The target is a transcriptional regulator from Nostocaceae that contains an XRE-family helix-turn-helix domain; the sequence used may be only one domain of the protein. Its site spans helices and loops, with a stretch rich in arginine and lysine beside several hydrophobic side chains.

Target sequence: MSSCLMKVEKRIQKEVPGLGEKIRRARKIDKRPLIELAALAGMSTPNWYAIENEEMKTLPLATLRKVEAVLGVTFGVEFDEDEDEEEQE

The binder is an antibody Fv, numbered sequentially along each chain, with this starting sequence: VH: QVQLVESGGGLVKPGGSLRLSCAASGFTFSIAFMSWVRQAPGKGLEWVGRIMNLGNGDTTDYAAPVKGRFTFSRDDSKNTLYLQMSSLKTEDTALYYCTTSPGTYSGSPSGTDYWGQGTLVTVSS VL: DIQMTQSPSSLSASVGDRVTITCRASQSVYDNLNWYQQKPGKAPKFLIYAADSLAGGVPSRFRGSGSGTDFTLTISSLQPEDFATYYCQQTQELPMTFGQGTKVEIK

The predicted pose of the binder on its target:
């Protein structure tokens, strides 16, 4: 029995105009210091700020969900009901 | 509604110990990060440190001048923040405030932070 | 540690004057900059967060501006109740350091 089964991964991406600015606005409504918010989301303050400034080419959905959870909002980014390959940690 | 009341300050000799308490009410204490800020008489504000909440392991961060001498703890069942001070120095003389972060997770609709009135610690021979 | 330097250390102004206080960080704090007002015998009062956003209940004559390392608090028309010491605070990294304060005296 092989324990090393091959997996085939499909990546789906969606353009979300102005997502960084929406995150910045939500942070300003929240008012907590960025260092506290970033710690709750498990990231550094430079990384969070890079997200707000859209300095990265893509944003992992899991990371966006952490930001949403910390800020208590949703930004309406949804994908089709088709199942992607299950994310590992 | 939100209230923070510090207590336990007083006069202590250098090398001594003192325990400060901060009684909190009017917000969900158990989810809040709490901080201590001090102000020496006639001087500016100095951040002393922070304690996170249980969900983040009650992790503490301290300013360099107090690291190793001050220990924060919290008792969520009593809505109380503690500052244990040891090896006190004359430069630790200050009014000690407990504070919350500003934000919308509890308290006033204005989203302000909350500060207690402060408790005075005087370290003098 | 990020050092915060306020200027001036003190100033005197008349009611109705425009007052400007500056705060400079030793390295970039992006927009992670708060302003506090403190009156004698009182705890600091939160005025401005995220460099330019007014805290709730703060009069519109207060305005914050700047980003990176250089920040300004402006009071457009000084009122008698604005007599206080003002502090900036960076919240980019720990320790969350304060400026040394600027005392605003009325006339």
């Amino acid at each position: 029995m092989s324990s090393c089964l091959m997996k085939v991964e499909k990546r789906i991406q969606k353009e979300v105009p102005g997502l960084g600015e929406k995150i910045r606005r939500a942070r300003k409504i929240d008012k907590r210091p960025l260092i506290e918010l970033a710690a709750l989301a498990g990231m550094s303050t430079p990384n969070w700020y890079a997200i707000e400034n859209e300095e990265m080419k893509t944003l992992p959905l899991a990371t966006l969900r952490k930001v949403e959870a910390v800020l208590g909002v949703t930004f309406g980014v949804e994908f089709d009901e088709d199942e992607d390959e299950e994310e590992q940690e | 509604q939100v209230q923070l009341v510090e207590s336990g300050g007083g006069l202590v000799k250098p090398g001594g110990s003192l325990r400060l308490s901060c009684a909190a009410s009017g917000f969900t204490f158990s989810i809040a990060f709490m901080s201590w800020v001090r102000q020496a008489p006639g001087k500016g504000l100095e951040w002393v440190g922070r304690i996170m909440n249980l969900g983040n392991g009650d992790t503490t961060d301290y300013a360099a001048p107090v690291k190793g001498r001050f220990t924060f703890s919290r008792d969520d069942s009593k809505n109380t923040l503690y500052l244990q001070m040891s090896s006190l120095k004359t430069e630790d003389t200050a009014l000690y405030y407990c504070t919350t972060s500003p934000g919308t997770y509890s308290g006033s609709p204005s989203g302000t932070d909350y500060w207690g009135q402060g408790t005075l610690v005087t370290v003098s021979s | 540690d990020i050092q915060m330097t306020q200027s001036p250390s003190s100033l005197s102004a008349s009611v109705g004057d425009r007052v400007t206080i500056t705060c400079r960080a030793s390295q970039s704090v992006y927009d992670n900059l708060n302003w506090y007002q403190q009156k004698p015998g009182k705890a600091p009062k939160f005025l401005i967060y995220a460099a330019d956003s007014l805290a709730g209940g703060v009069p519109s004559r207060f305005r914050g501006s700047g980003s990176g390392t250089d920040f300004t608090l402006t009071i457009s028309s000084l009122q008698p109740e604005d007599f206080a010491t003002y502090y900036c605070q960076q919240t980019q990294e720990l320790p969350m350091t304060f400026g040394q304060g600027t005392k605003v005296e009325i006339k």

All structures and binding effects described here are computed predictions, not experimental measurements.

In the starting model, light Asp31 and Asp52 form salt bridges with target Arg27 and Lys28, respectively, and light Gln92 hydrogen-bonds to target Thr45. Heavy Phe33 rests on target Glu36 and Leu40, while CDR-H3 reaches target Asp30, Arg32, Pro33 and Glu36. Each variant is compared with the reference, the best design so far, which is initially this one.

## Variant 1: heavy S101I

Heavy S101I, in CDR-H3, gives much higher predicted affinity. The serine hydrogen-bonds to target Glu36, whereas isoleucine lies against target Lys31 and Arg32, whose long side chains offer nonpolar surface despite their charged tips. Nearby, heavy Thr104 gains packing with target Ile29 and new hydrogen bonds to target Asp30. These gains appear to outweigh losses such as the contact of heavy Pro102 with target Pro33. The variant becomes the reference.

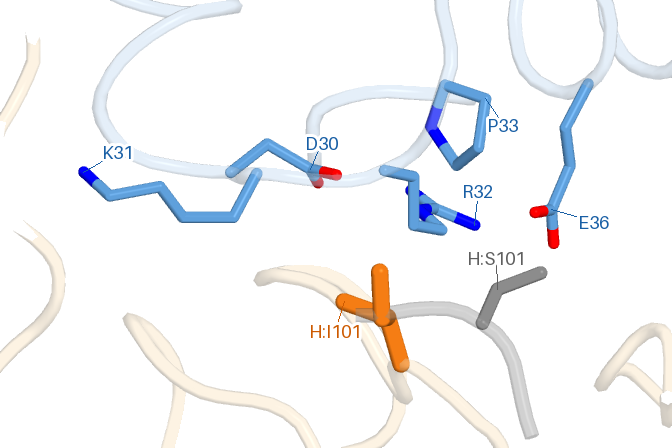
Heavy S101I, with the old side chain in gray, the new one in orange, and target Asp30 to Pro33 and Glu36 in blue. Only one of the repeated predictions is pictured each time, with dashes for its possible hydrogen bonds; the discussion ignores those that don't recur across predictions.

## Variant 2: heavy F33E, light Y49W and A55Q

Combining heavy F33E with light Y49W and A55Q yields a far poorer predicted binder, with no reliable model of the complex. In the reference, heavy Phe33 of CDR-H1 covers target Glu36, Ala39 and Leu40, the light framework residue Tyr49 engages the basic stretch, and light Ala55 grazes target Lys31. A glutamate beside target Glu36 could be repelled, and tryptophan lacks the tyrosine hydroxyl, but the effects cannot be separated.

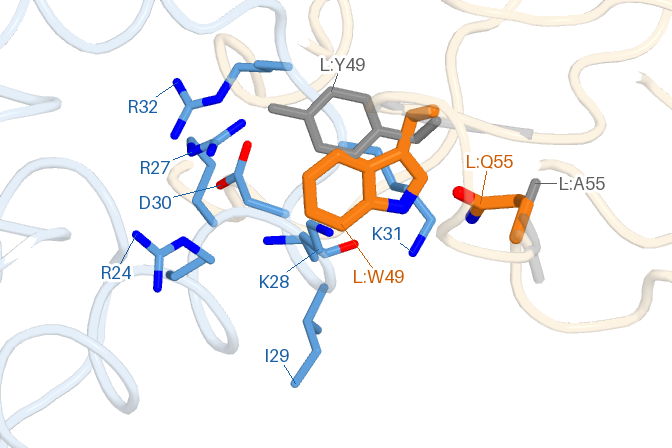
Light Y49W and A55Q, overlaid on the reference pose near target Arg24 and Arg27 to Arg32.

## Variant 3: heavy D113R

Predicted affinity is lower with heavy D113R in CDR-H3. The aspartate has no lasting target contact, and arginine only brushes target Pro33. Light Asp31 and light Tyr49 trade bonds to target Arg27 for bonds to target Lys28, and light Asp31 loses its hydrogen bond to target Tyr49. The cost may therefore be indirect.

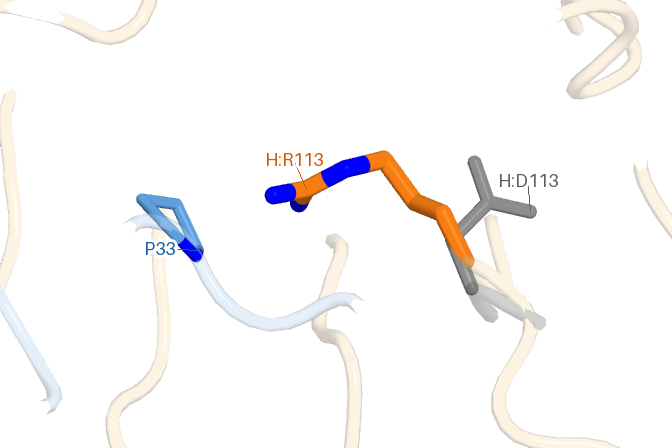
Heavy D113R beside target Pro33.

## Variant 4: heavy F33T and I101W, light S53P

With heavy F33T and I101W plus light S53P, predicted affinity is much lower. The binder cannot be placed with confidence. Threonine offers less surface than heavy Phe33, tryptophan may crowd target Lys31 and Arg32, and proline lacks the hydroxyl of light Ser53, a CDR-L2 residue hydrogen-bonded to target Lys31. Any of these could contribute.

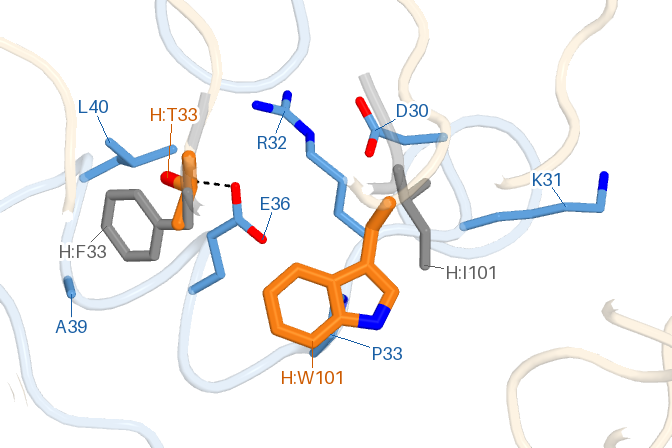
Heavy I101W and F33T with target Asp30 to Pro33, Glu36, Ala39 and Leu40.

## Variant 5: heavy N56L

Heavy N56L, in CDR-H2, makes a better predicted binder. Asparagine hydrogen-bonds to the backbone of target Ala39, while leucine sits against both target Ala39 and Leu40. A hydrophobic side chain plausibly suits this nonpolar patch, extending the cover provided by heavy Phe33. The mutation joins heavy S101I in the reference.

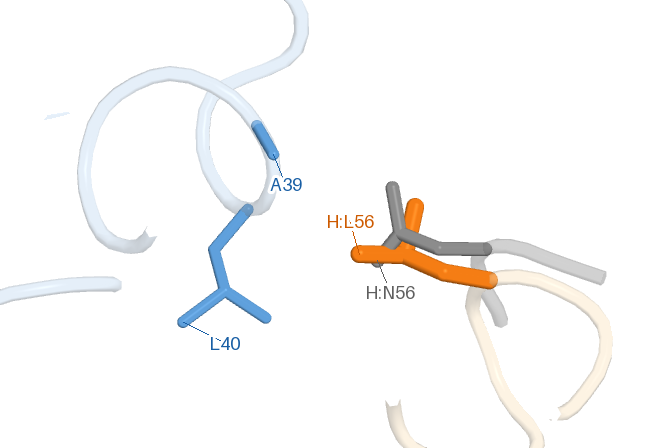
Heavy N56L beside target Ala39 and Leu40.

## Variant 6: heavy I101S

The reversion heavy I101S leaves predicted affinity much lower. Packing against target Lys31 and Arg32 gives way to glancing contact with target Arg32, Pro33 and Glu36. Heavy Thr104 leaves target Ile29, and heavy Arg50 loses its salt bridge with target Glu36. In this background, isoleucine seems to help seat the surrounding loop.

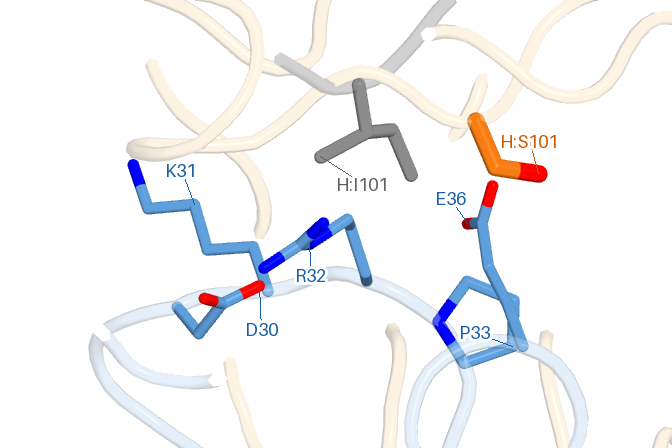
Heavy I101S with target Asp30 to Pro33 and Glu36.

## Variant 7: heavy T104F, light E93K and L94Y

Heavy T104F together with light E93K and L94Y produces a much poorer predicted binder whose placement is uncertain. Heavy Thr104 hydrogen-bonds to target Asp30 and the backbone of target Leu71, which a phenylalanine side chain cannot do. In CDR-L3, light Leu94 rests on target Ile35, which light Glu93 just reaches. Lost polar bonding and added bulk are both possible causes.

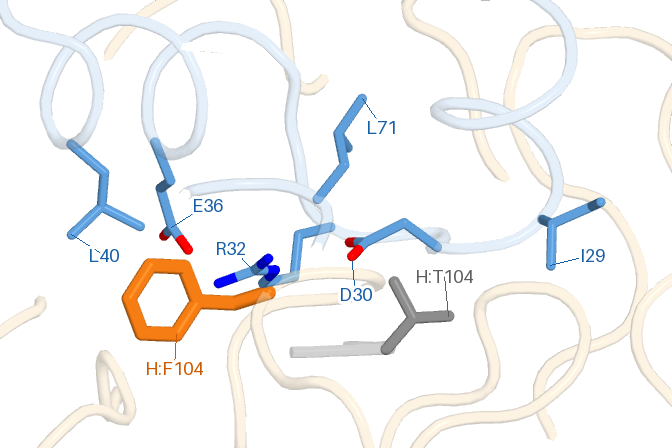
Heavy T104F, overlaid on the reference pose near target Ile29, Asp30, Arg32 and Leu71.

## Variant 8: heavy I101W and S110K, light Y30I

Predicted affinity is far lower for heavy I101W and S110K with light Y30I, and no dependable pose emerges. Tryptophan again replaces the isoleucine lying on target Lys31 and Arg32. Lysine adds positive charge where heavy Ser110 skims target Ile29, within the basic stretch, and CDR-L1 loses the ring that meets target Tyr49. Both variants carrying heavy Trp101 fare badly, but neither isolates it.

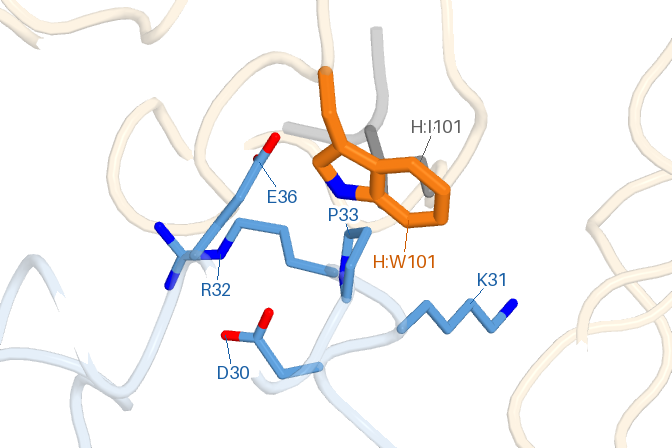
Heavy I101W with target Asp30 to Pro33 and Glu36.

## Variant 9: light A50D

Light A50D alone gives a far poorer predicted binder. This CDR-L2 alanine lies at the edge of contact with target Arg27 and Lys28, so an aspartate might seem complementary, yet the variant has no trustworthy pose. The larger side chain may not fit, or may be repelled by light Asp31 and Asp52, although no modelled contacts confirm either idea.

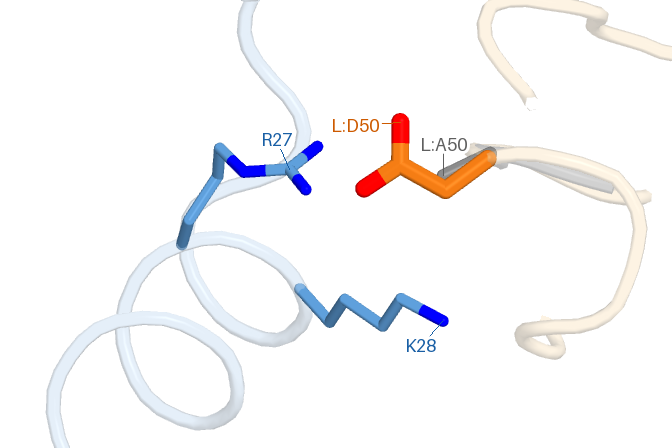
Light A50D, overlaid on the reference pose beside target Arg27 and Lys28.

## Variant 10: heavy I101S and T104K, light N32S

Heavy I101S and T104K with light N32S give higher predicted affinity. Compared with threonine, heavy Lys104 gives up target Ile29 but adds a salt bridge to target Asp30, pairs with that residue backbone to backbone, and still bonds to the backbone of target Leu71. Heavy Ser101 settles on target Pro33 instead of Lys31 and Arg32. Light Ser32 keeps the hydrogen bond to target Tyr49 and adds one from its own backbone.

Elsewhere, heavy Pro109 gains a backbone hydrogen bond to target Lys31, while heavy Arg50 loses its salt bridge to target Glu36. Since heavy I101S alone is harmful, one or both companions probably compensate. All three mutations enter the reference, alongside heavy N56L.

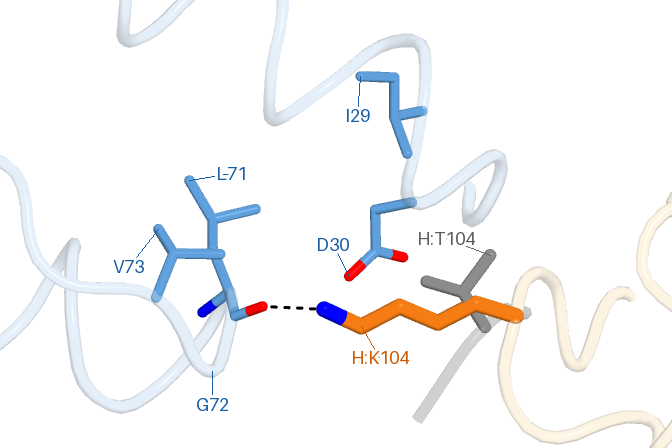
Heavy T104K, with the previous binder overlaid on the new pose, near target Ile29, Asp30 and Leu71 to Val73.

## Variant 11: heavy D113R

On the new reference, heavy D113R makes a much poorer predicted binder. Neither residue holds a contact with the target, but heavy Ser101 leaves target Pro33, and heavy Lys104 loses its packing and backbone pairing with target Asp30. This suggests that the charge reversal disturbs how CDR-H3 sits.

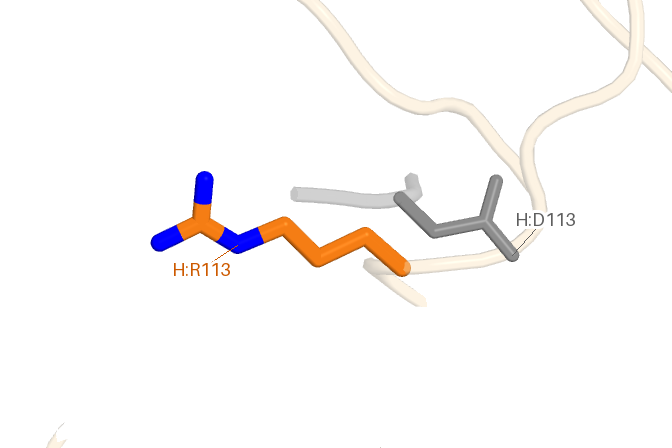
Heavy D113R, with no target residue close enough to be drawn.

## Variant 12: heavy T112G

Predicted affinity is essentially unchanged by heavy T112G in CDR-H3. Threonine leans on target Lys31 and glycine makes no stable contact, so that packing appears to contribute little. The reference keeps threonine.

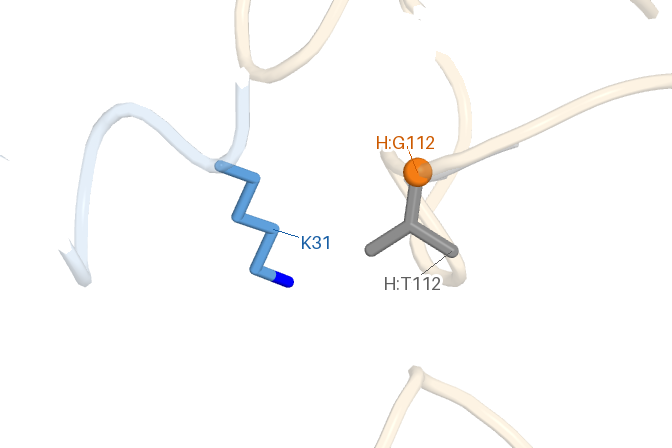
Heavy T112G beside target Lys31.

## Variant 13: heavy F33V

Heavy F33V results in much lower predicted affinity. Valine still touches target Glu36 but no longer reaches target Ala39 or Leu40. Heavy Leu56 also loses target Ala39, and heavy Lys104 its backbone pairing with target Asp30. New contacts, such as heavy Tyr105 with target Gly72, do not make up for this. The large ring probably both covers the hydrophobic patch and supports neighbouring contacts.

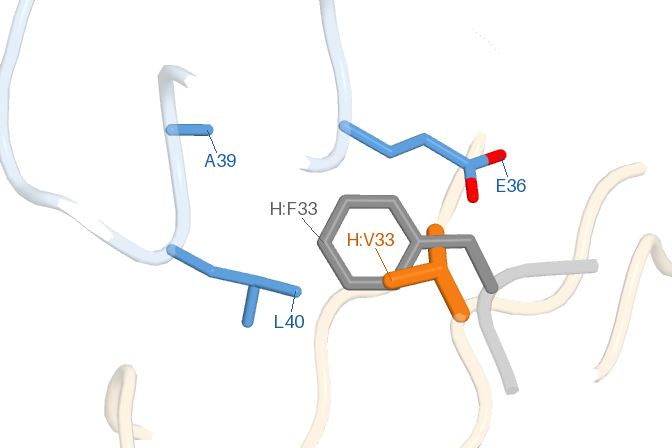
Heavy F33V with target Glu36, Ala39 and Leu40.

## Variant 14: heavy S110Y, light D31E and S32M

The variant carrying heavy S110Y with light D31E and S32M is a far poorer predicted binder and lacks a well-defined pose. In the reference, light Asp31 forms salt bridges with target Arg27 and Lys28 and, like light Ser32, hydrogen-bonds to target Tyr49. Longer side chains could upset this CDR-L1 network even with charge preserved. A tyrosine where heavy Ser110 grazes target Lys31 may also be too bulky.

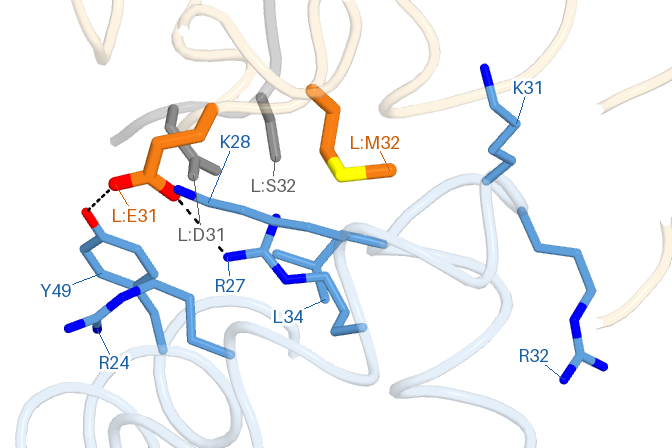
Light D31E and S32M with target residues including Arg27, Lys28, Leu34 and Tyr49.

## Variant 15: heavy D113R, light V29I and T91E

Heavy D113R with light V29I and T91E leaves predicted affinity about the same. Unlike aspartate, heavy Arg113 hydrogen-bonds to the backbone of target Lys31 and lies against target Pro33. Light position 91 exchanges faint contact with target Ile35 for packing on Pro33, while light position 29 stays marginal to target Tyr49. The light mutations seem to offset the arginine's cost, perhaps through the glutamate's opposite charge. None is carried forward.

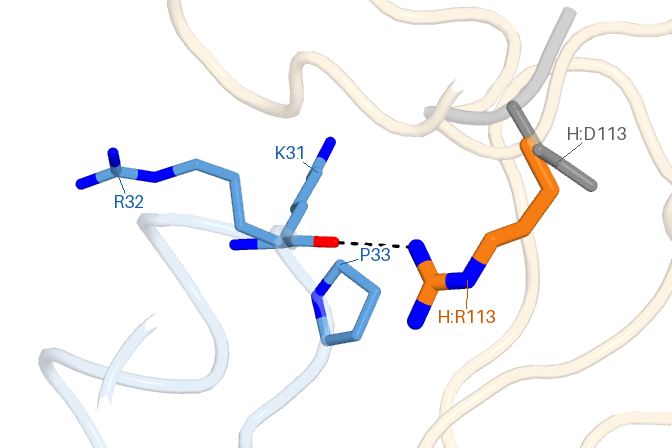
Heavy D113R with target Lys31, Arg32 and Pro33.

## Variant 16: heavy S108P

Heavy S108P, in CDR-H3, gives a comparable predicted binder. Neither serine nor proline engages the target consistently. Neighbouring heavy Pro109 loses its backbone hydrogen bond to target Lys31, apparently at little cost. The reference is retained.

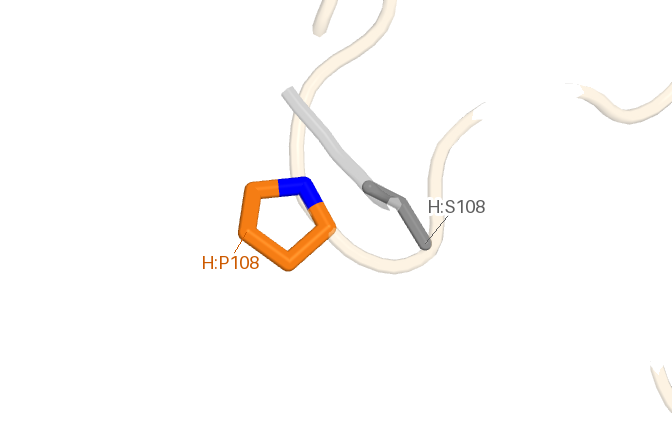
Heavy S108P, with no target residue near enough to appear.

## Variant 17: heavy I31T and D113R, light Q92Y

With heavy I31T and D113R plus light Q92Y, predicted affinity is far lower. In CDR-L3, tyrosine replaces hydrogen bonds to target Thr45 with packing against target Thr45, Pro46 and Tyr49. Heavy position 31 stays off the target, and heavy Arg113 gains only slight contact with target Pro33 and Glu36. Heavy Lys104 loses its salt bridge to target Asp30. Because heavy D113R alone is very costly on this reference, the tyrosine's share is unknown.

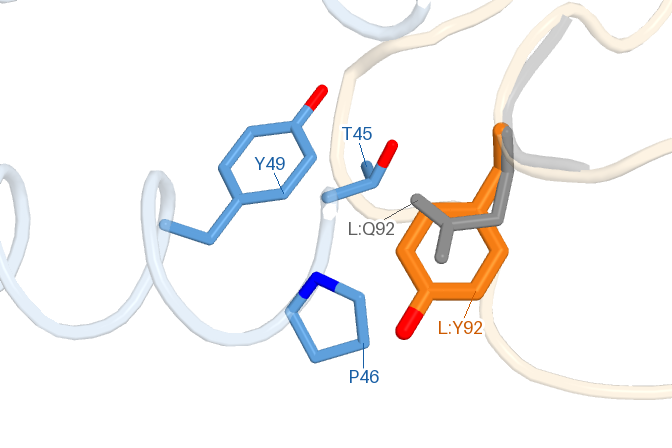
Light Q92Y with target Thr45, Pro46 and Tyr49.

## Final design and target preferences

Variant 10 is the best design overall, with much higher predicted affinity than the start and a confidently modelled interface. It carries heavy N56L, heavy T104K and light N32S, with heavy position 101 back at serine.

Final sequence: VH: QVQLVESGGGLVKPGGSLRLSCAASGFTFSIAFMSWVRQAPGKGLEWVGRIMNLGLGDTTDYAAPVKGRFTFSRDDSKNTLYLQMSSLKTEDTALYYCTTSPGKYSGSPSGTDYWGQGTLVTVSS VL: DIQMTQSPSSLSASVGDRVTITCRASQSVYDSLNWYQQKPGKAPKFLIYAADSLAGGVPSRFRGSGSGTDFTLTISSLQPEDFATYYCQQTQELPMTFGQGTKVEIK

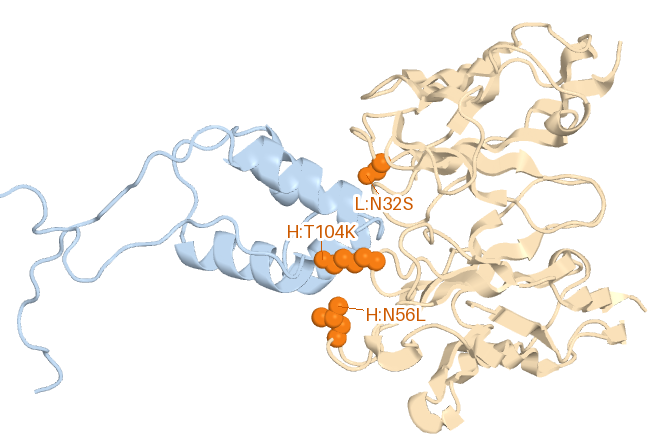
The final complex, with the target in pale blue, the binder in pale orange and side chains that differ from the start as orange spheres.

The predictions favor hydrophobic cover over target Ala39 and Leu40, supplied by a large ring at heavy 33 and leucine at heavy 56. At target Asp30 and the Leu71 backbone, they favor a hydrogen-bonding side chain at heavy 104, with lysine adding a salt bridge. Heavy 101 depends on context: isoleucine is preferred alongside heavy Thr104 and light Asn32, while serine serves alongside heavy Lys104 and light Ser32.

In the favored light chain, acidic Asp31 and Asp52 meet the target's basic Arg27 and Lys28, with an aromatic residue at light 49 and a small one at light 50 close by. Light Tyr30 and the small, polar light Ser32 hold target Tyr49, light Gln92 bonds to target Thr45, and light Leu94 covers target Ile35. Most of these light-chain roles rest on modelled contacts rather than isolated mutations.

The predictions disfavor shrinking heavy Phe33, placing aspartate at light 50, and introducing arginine at heavy 113 without compensating changes. Combinations that put bulkier residues into close contacts also tend to fare poorly, whereas proline at heavy 108 and glycine at heavy 112 are tolerated without predicted benefit.